A histidine, set on a helix beside a phenylalanine, stood out on the largely hydrophobic site of our target, a DUF1844 domain-containing protein. The binder was a nanobody, numbered here sequentially rather than by an antibody scheme. Every structure and outcome I describe was computed, and none was confirmed by experiment.

The target sequence: MSDTSPAASPASHDAPQTPGFDAMTRDIADVPAVEVITTVAVHLMSAAAVNLGLAEEGEAHKDLDEARKLIQALAGLMDASATEISSFHAAPLRDGLKSLQLAFREASLVPDEPGQGPGEKYTGPVFG

The starting nanobody: EVQLVESGGGLVQPGGSLRLSCAASGFIFSLYDMSWVRQAPGKGLEWIGRITVLGTTYYNPSLKSLVTISRDNSKNTLYLQMNSLRAEDTATYYCARGRPGDFLSPDPGLDGLAYWGQGTTVTVSS

Computed backbone of the complex, before any changes:
């Protein structure tokens, strides 16, 4: 019988208007830059939280050196993108960043001096 | 200790409205997606919707016109606004917390909801 491969599905062009897992089907060329930036910011938040031991595996995944890098990257991304991130997303992203900075300080045996913690180069000192 | 405490349930007439609250403690609320789930008497769990850390909401299509989910990170509180209530909306309503890793799985449904409140009962009756 014939060995006919089906044509590549055009479903890769159907970027969902609704939320959820279907984001993987969108062509990156059709994704607005602000959506890419906020998606990356959320991924950085998630990864930092995991490295602070906030995930299901708890302290098994705690790695403060990695968390510092991720929090620093998140703060820098938000700072560089300030004019591009909508006011709707800016508040929750800022809240999340502050929460990560405070959790990092709490997890540190010797807390950084004010203004020296991860991301504080961009946000200024974080107070609890 | 993760705690989720629902409130605001009670008796409401058909066509009425009700706002439920879920007070969260024992975790960093601003870092987690939050969900509402309900269970009608004698029935299984039905997912209502989810609100992400960014405030984006996702709803069960069959309930989308009836509900609105919101959150207030400054008060560690999740809300469910319900309108045009019907007798079939009689249920115990639960709030539930996702995991931080759930950011990478944007639509887990009931999977990944490891922490649940005690529930608040809504009865829609004349």
């Amino acid at each position: 019988m014939s060995d006919t491969s089906p044509a590549a599905s055009p479903a890769s062009h159907d970027a969902p208007q609704t939320p959820g897992f279907d984001a993987m089907t969108r062509d990156i060329a059709d994704v607005p830059a602000v959506e890419v930036i906020t998606t990356v910011a959320v991924h950085l938040m998630s990864a930092a939280a995991v490295n602070l031991g906030l995930a299901e595996e708890g302290e098994a995944h705690k790695d403060l050196d990695e968390a510092r890098k991720l929090i620093q990257a998140l703060a820098g991304l938000m700072d560089a993108s300030a004019t591009e991130i909508s006011s709707f997303h800016a508040a929750p992203l800022r809240d999340g960043l502050k929460s990560l900075q405070l959790a990092f300080r709490e997890a540190s045996l010797v807390p950084d001096e004010p203004g020296q913690g991860p991301g504080e180069k961009y946000t200024g000192p974080v107070f609890g | 200790e993760v705690q989720l405490v629902e409130s605001g349930g009670g008796l409401v007439q058909p066509g009425g409205s009700l706002r439920l609250s879920c007070a969260a403690s024992g975790f960093i609320f601003s870092l987690y997606d939050m969900s509402w789930v309900r269970q009608a008497p004698g029935k299984g769990l039905e997912w209502i919707g989810r609100i992400t850390v960014l405030g984006t909401t996702y709803y069960n299509p069959s309930l989308k016109s009836l509900v609105t989910i919101s959150r207030d990170n400054s008060k560690n509180t999740l809300y469910l606004q319900m309108n045009s209530l019907r007798a079939e909306d009689t249920a115990t309503y639960y709030c539930a917390r996702g995991r931080p890793g759930d950011f990478l799985s944007p639509d887990p449904g009931l999977d990944g909801l490891a922490y649940w409140g005690q529930g608040t009962t809504v009865t829609v009756s004349s």

At the outset, the binder's CDR1 loop lay against target Gly96, Ser99 and Leu100, CDR2 covered target Val42, Met45 and His89, and CDR3 ran along the target from Val42 to Ala55. All swaps were made in the binder.

The first mutant, Thr56 to Asp with Pro100 to Leu, was predicted to bind far better than the start. In CDR2, threonine had only grazed target His89, whereas aspartate, a good acceptor, hydrogen-bonded to it. In CDR3, leucine kept proline's contacts with target Ala49, Leu54 and Ala55 but lost a backbone hydrogen bond to Ser46. The binder also shifted, letting its Tyr115 bond to target Glu56. Either swap could have produced the gain, and both were carried forward.

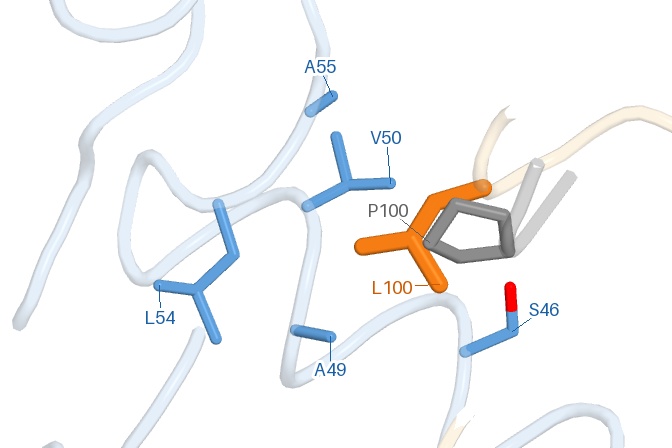
Pro100 to Leu near target Ala49, Leu54 and Ala55, with the old binder laid onto the new pose, the old side chain gray, the new one orange and target residues blue. Each close-up shows one of several predicted models, with close polar atoms joined by dashes; the discussion ignores those that don't recur across predictions.

Ser30 to Thr, Tyr32 to Phe, Phe103 to Tyr and Leu110 to Ile together made a better predicted binder. In CDR1, Thr30 kept the hydrogen bond to target Ser99 and, perhaps through its extra methyl, also met Asp95. Position 32 still just brushed the target, Tyr103 touched target His43 but left Ser46, and position 110 stayed clear. Binder Ile28, Val53 and Pro106 gained hydrophobic contacts, so reseating may have helped. This became the best design so far.

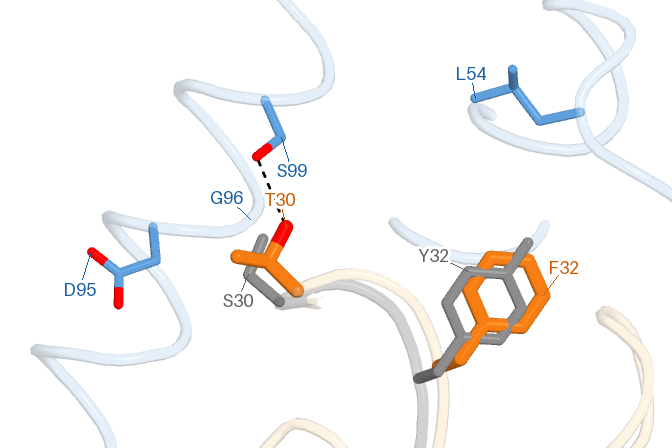
Ser30 to Thr and Tyr32 to Phe, with target Leu54, Asp95 and Ser99.

With Ile28 to His, Leu54 to Trp, Thr57 to Glu and Tyr58 to Met, predicted affinity fell far below that of the best design so far. Binder Leu54 had nestled among target Val42, His89 and Leu93, where tryptophan may have been too bulky. The mutant could not be placed reliably, so that remained a guess.

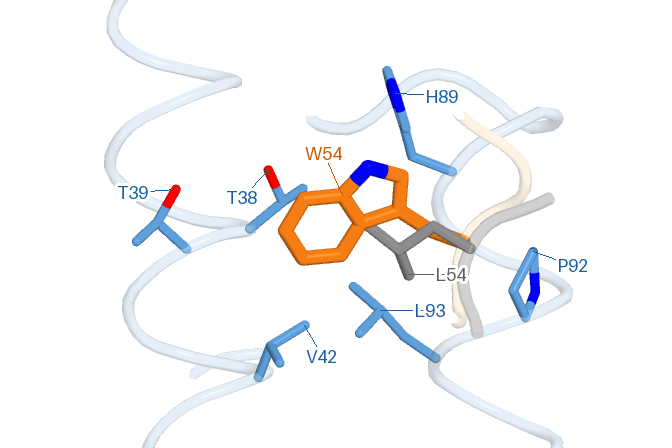
Leu54 to Trp, with target Val42, His89 and Leu93.

Between the best design so far and a mutant carrying Ile28 to Thr, Thr30 to Ser, Val53 to Phe and Ala114 to Val, neither was clearly the better predicted binder. Ser30 retained threonine's partners, and Phe53 lay on target Val42 and Met45 as valine had, suggesting room for a larger hydrophobe. Thr28 loosened the contact with target Leu54, perhaps offset by new backbone hydrogen bonds from CDR3. These swaps were not kept.

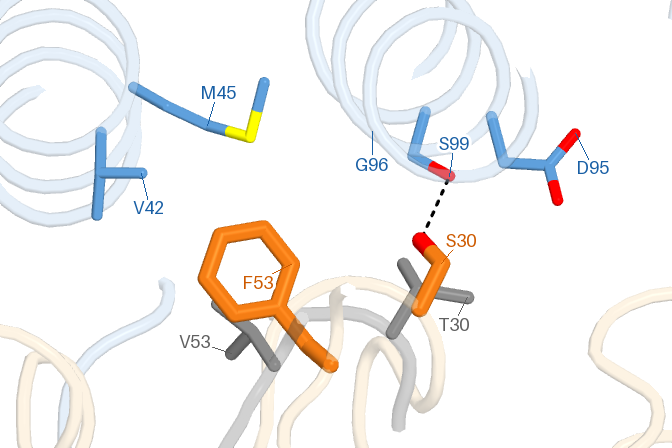
Thr30 to Ser and Val53 to Phe, with target Val42, Met45, Asp95 and Ser99.

For Thr30 to Ser, Asp56 to Thr, Thr57 to Glu and Asp107 to Glu, modelled binding deteriorated sharply. Position 56 lost its hydrogen bond to target His89, Ser30 let go of target Asp95, and neither glutamate found a lasting partner. Since Ser30 had just been tolerated, the lost histidine bond seemed the likelier cause.

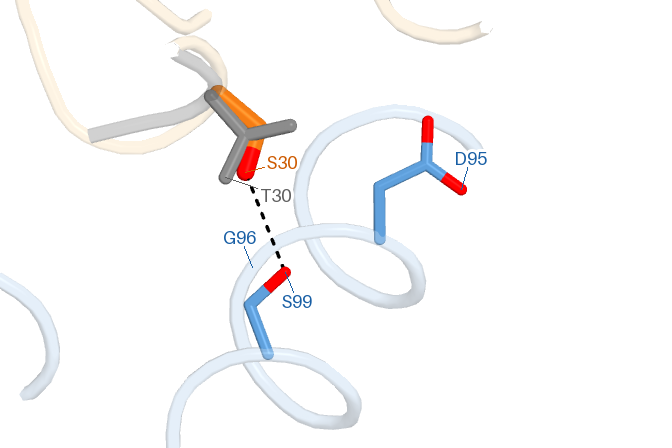
Thr30 to Ser, with target Asp95, Gly96 and Ser99.

The mutant with Phe32 to Tyr, Asp56 to Thr, Tyr103 to Phe and Pro108 to Tyr was predicted to bind worse. Phe103 regained target Ser46, while the new tyrosines added nothing at the interface. The bond to target His89 disappeared again, and binder Pro106 left target Phe21; either loss could have contributed.

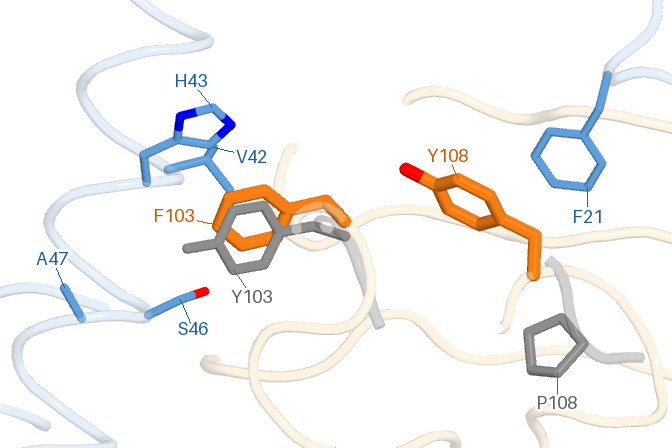
Tyr103 to Phe and Pro108 to Tyr, with target Phe21, His43 and Ser46.

Thr30 to Tyr, Leu100 to Met, Tyr103 to Glu and Tyr115 to Thr gave a far worse binder in the prediction. Leucine had covered the nonpolar patch of target Ala49, Val50, Leu54 and Ala55, but methionine met Ser46 instead. Tyr30 lost the hydrogen bond to target Ser99, Glu103 moved from target His43 to Thr39, and Thr115 no longer reached target Glu56. The disruption was too widespread to pin on one swap.

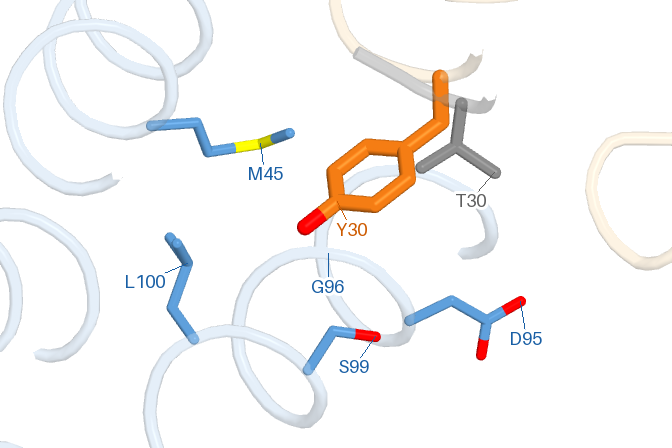
Thr30 to Tyr, with target Met45, Gly96 and Ser99.

The computed affinity with Val53 to Ile, Asp56 to Thr, Ser105 to Gly and Asp107 to Gly trailed that of the best design so far by a wide margin. Ile53 held target Met45 but not Val42, and Thr56 merely skimmed target His89. The glycines replaced residues with little contact, though they may have made CDR3 floppier.

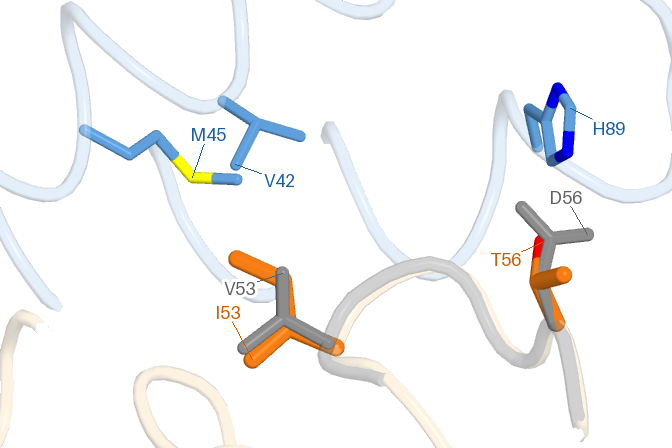
Asp56 to Thr and Val53 to Ile, with target Val42, Met45 and His89 and the old binder laid onto the new pose.

Set against the best design so far, the mutant with Thr30 to Pro, Val53 to Ile, Tyr59 to Phe and Leu104 to Phe was the better predicted binder. Leu104 had lacked a stable partner, but the broad phenylalanine ring reached target Gly20, Met24, Thr39, Val42 and His43. Next door, Tyr103 gained backbone hydrogen bonds with target Thr18 and Gly20. Pro30 gave up the bond to target Ser99, Ile53 kept valine's contacts, and Phe59 sat clear. The ring was the most plausible contributor, though never tested alone. All four swaps were carried forward.

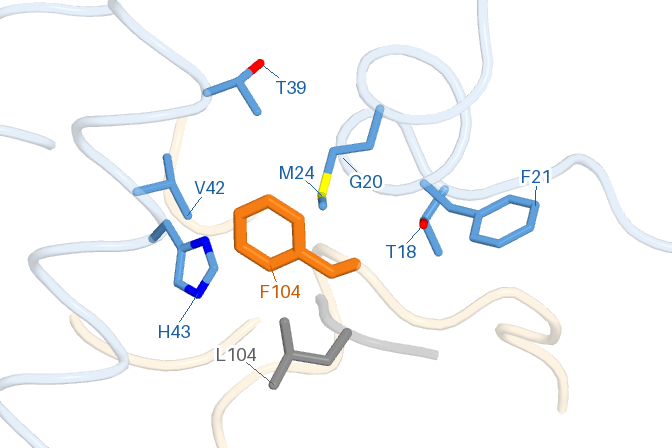
Leu104 to Phe, with target Gly20, Met24, Thr39, Val42 and His43 and the old binder laid onto the new pose.

With Ile53 to Tyr, Asp56 to His, Ser105 to Tyr and Pro106 to Arg, predicted binding dropped steeply from that new level. The original residues had engaged target Val42, Met45, His89, Thr18 and Phe21. Every replacement was larger, so crowding was conceivable, but no trustworthy pose emerged to show it.

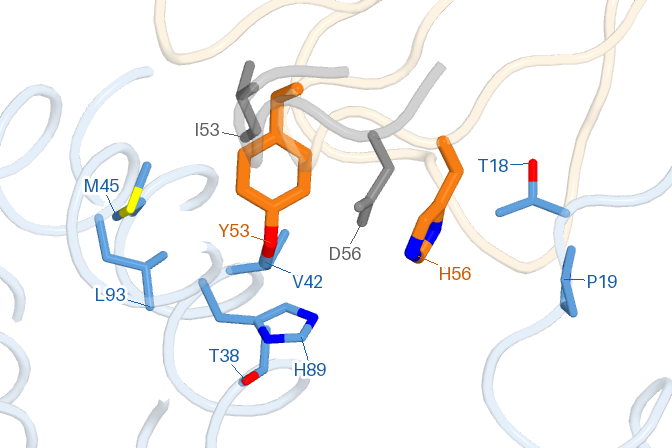
Ile53 to Tyr and Asp56 to His, with target Val42, Met45 and His89.

The mutant combining Pro30 to Thr, Ser105 to Leu, Pro108 to Tyr and Ala114 to Val was expected to bind worse. Thr30 restored the hydrogen bond to target Ser99, and position 114 remained out of contact. However, binder positions 103, 105 and 108 all lost hold of target Thr18, which apparently outweighed the recovered bond.

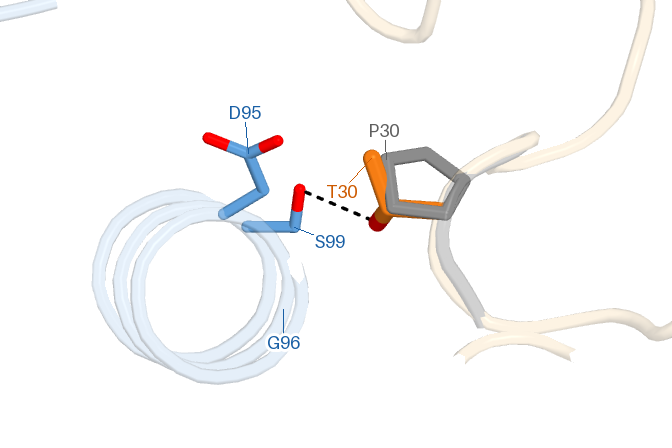
Pro30 to Thr, with target Asp95, Gly96 and Ser99.

Ile28 to Thr, Asp56 to Thr, Asp107 to Tyr and Pro108 to Tyr yielded a much poorer predicted binder. This time Tyr108 found target Ala15 and Pro19 and bonded to the Gly20 backbone, while Tyr107 stayed free. Those gains seemingly could not make up for losing the bond to target His89 and weakening the hydrophobic contact between position 28 and target Leu54.

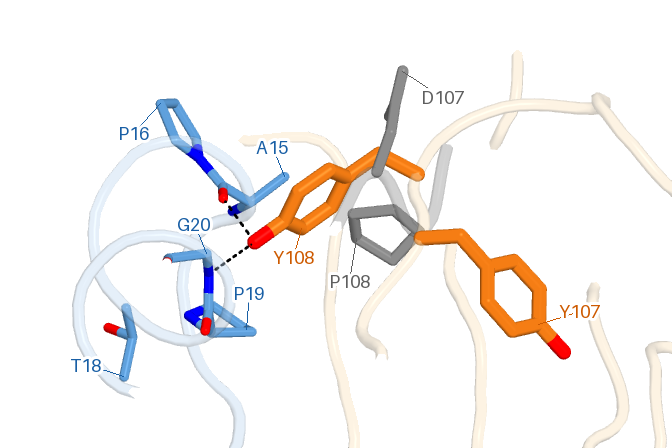
Pro108 to Tyr and Asp107 to Tyr, with target Ala15, Pro19 and Gly20.

The modelled affinity with Ile53 to Val, Asp102 to Phe, Tyr103 to Phe and Phe104 to Gly fell short of the best design so far. Glycine, having no side chain, lost everything the ring at 104 had touched, and position 103 lost its backbone bonds. Val53 preserved isoleucine's contacts and Phe102 picked up target His43, so the vacated surface offered the simplest explanation.

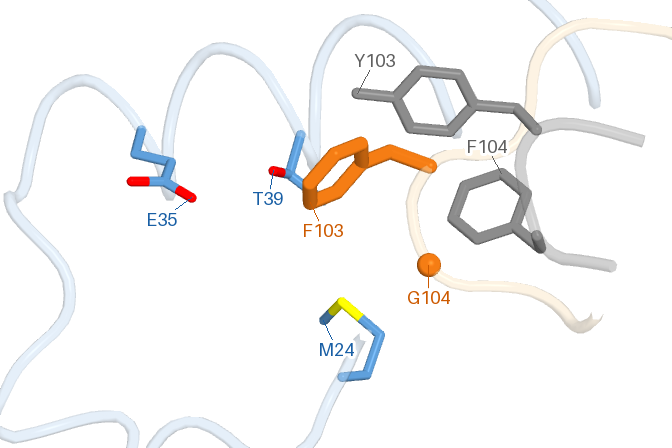
Tyr103 to Phe and Phe104 to Gly, with target Met24, Glu35 and Thr39 and the old binder laid onto the new pose.

Compared with a mutant bearing Arg99 to Gly, Tyr103 to Leu, Phe104 to Met and Tyr115 to Arg, the best design so far remained the better predicted binder. Arg115 formed a salt bridge with target Glu56, although Gly99 lost touch with it. Leu103 only grazed target Val42, and Met104 retained just His43, suggesting that aliphatic chains filled this region less well than rings.

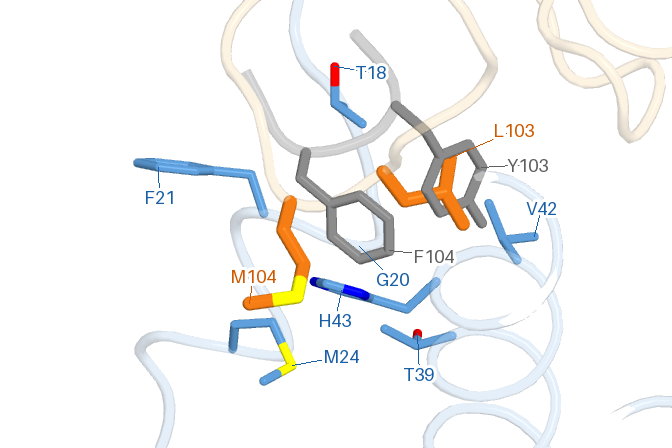
Phe104 to Met and Tyr103 to Leu, with target Thr18, Gly20, Val42 and His43.

For Pro30 to Thr, Asp56 to Thr, Phe59 to Tyr and Ser105 to Gly, computed binding weakened greatly. Thr30 again bonded to target Ser99, and Tyr59 made no lasting contact. Meanwhile Thr56 lost the hydrogen bond to target His89 and Gly105 the one to target Thr18, plausibly loosening CDR2 and CDR3 together.

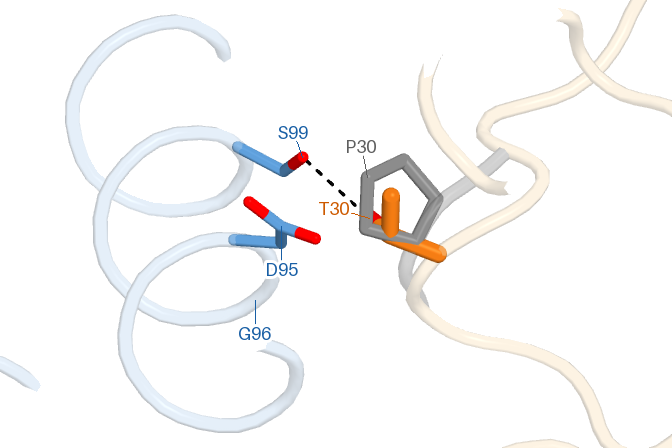
Pro30 to Thr beside target Asp95, Gly96 and Ser99.

The mutant with Ile28 to Thr, Pro30 to Ser, Gly98 to Ala and Pro108 to Asp was predicted to bind far worse. Target Leu54 lost contact with binder positions 28 and 100, Ser30 traded target Asp95 for Ser99, and Ala98 and Asp108 made only glancing contacts. Thr28 and Ser30 had been tolerated earlier, which hinted at an altered CDR3 shape, but the contacts did not fully explain so large a drop.

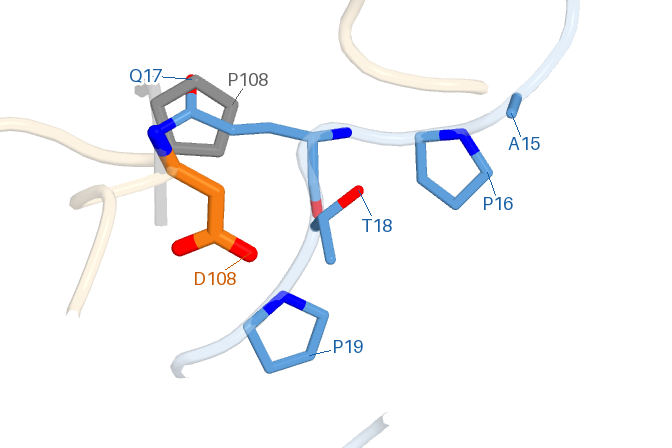
Pro108 to Asp, with target Gln17, Thr18 and Pro19.

The best design overall was therefore the ninth mutant, which had a confidently modelled interface and was predicted to bind far better than the start. It carried Pro30, Phe32, Ile53, Asp56, Phe59, Leu100, Tyr103, Phe104 and Ile110.

Its sequence: EVQLVESGGGLVQPGGSLRLSCAASGFIFPLFDMSWVRQAPGKGLEWIGRITILGDTYFNPSLKSLVTISRDNSKNTLYLQMNSLRAEDTATYYCARGRLGDYFSPDPGIDGLAYWGQGTTVTVSS

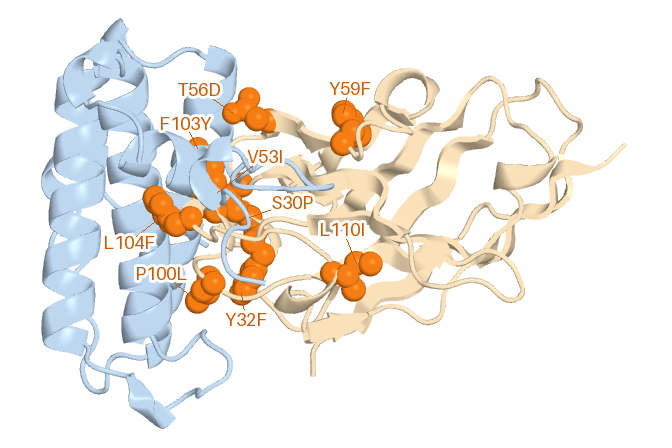
The whole final complex, with the target pale blue, the binder pale orange and side chains that differ from the start as orange spheres.

So what did this target want? In CDR2, the predictions favored aspartate at binder position 56, hydrogen-bonded to target His89. Every mutant that removed it fared worse, though always with other swaps alongside. They also favored hydrophobic side chains at 53 and 54 over target Val42, Met45 and Leu93, with some latitude in size at 53.

In CDR3, they favored leucine at 100 on the patch around target Ala49 and Leu54, and aromatic rings at 103 and 104 between target Gly20 and His43. Binder Ser105, Pro106 and Pro108 held the loop against target Thr18 and Phe21, while Arg97, Arg99 and Tyr115 met target Glu56. In CDR1, Ile28 and Leu31 supplied nonpolar contacts, and position 30 accepted small residues without needing a hydrogen bond.

The things to avoid, judging from these combined swaps, were giving up Asp56, loading CDR2 with several bulky residues, stripping the rings from 103 and 104, and replacing the prolines at 106 and 108. In the predictions, an extra hydrogen bond or salt bridge elsewhere did not repay those losses.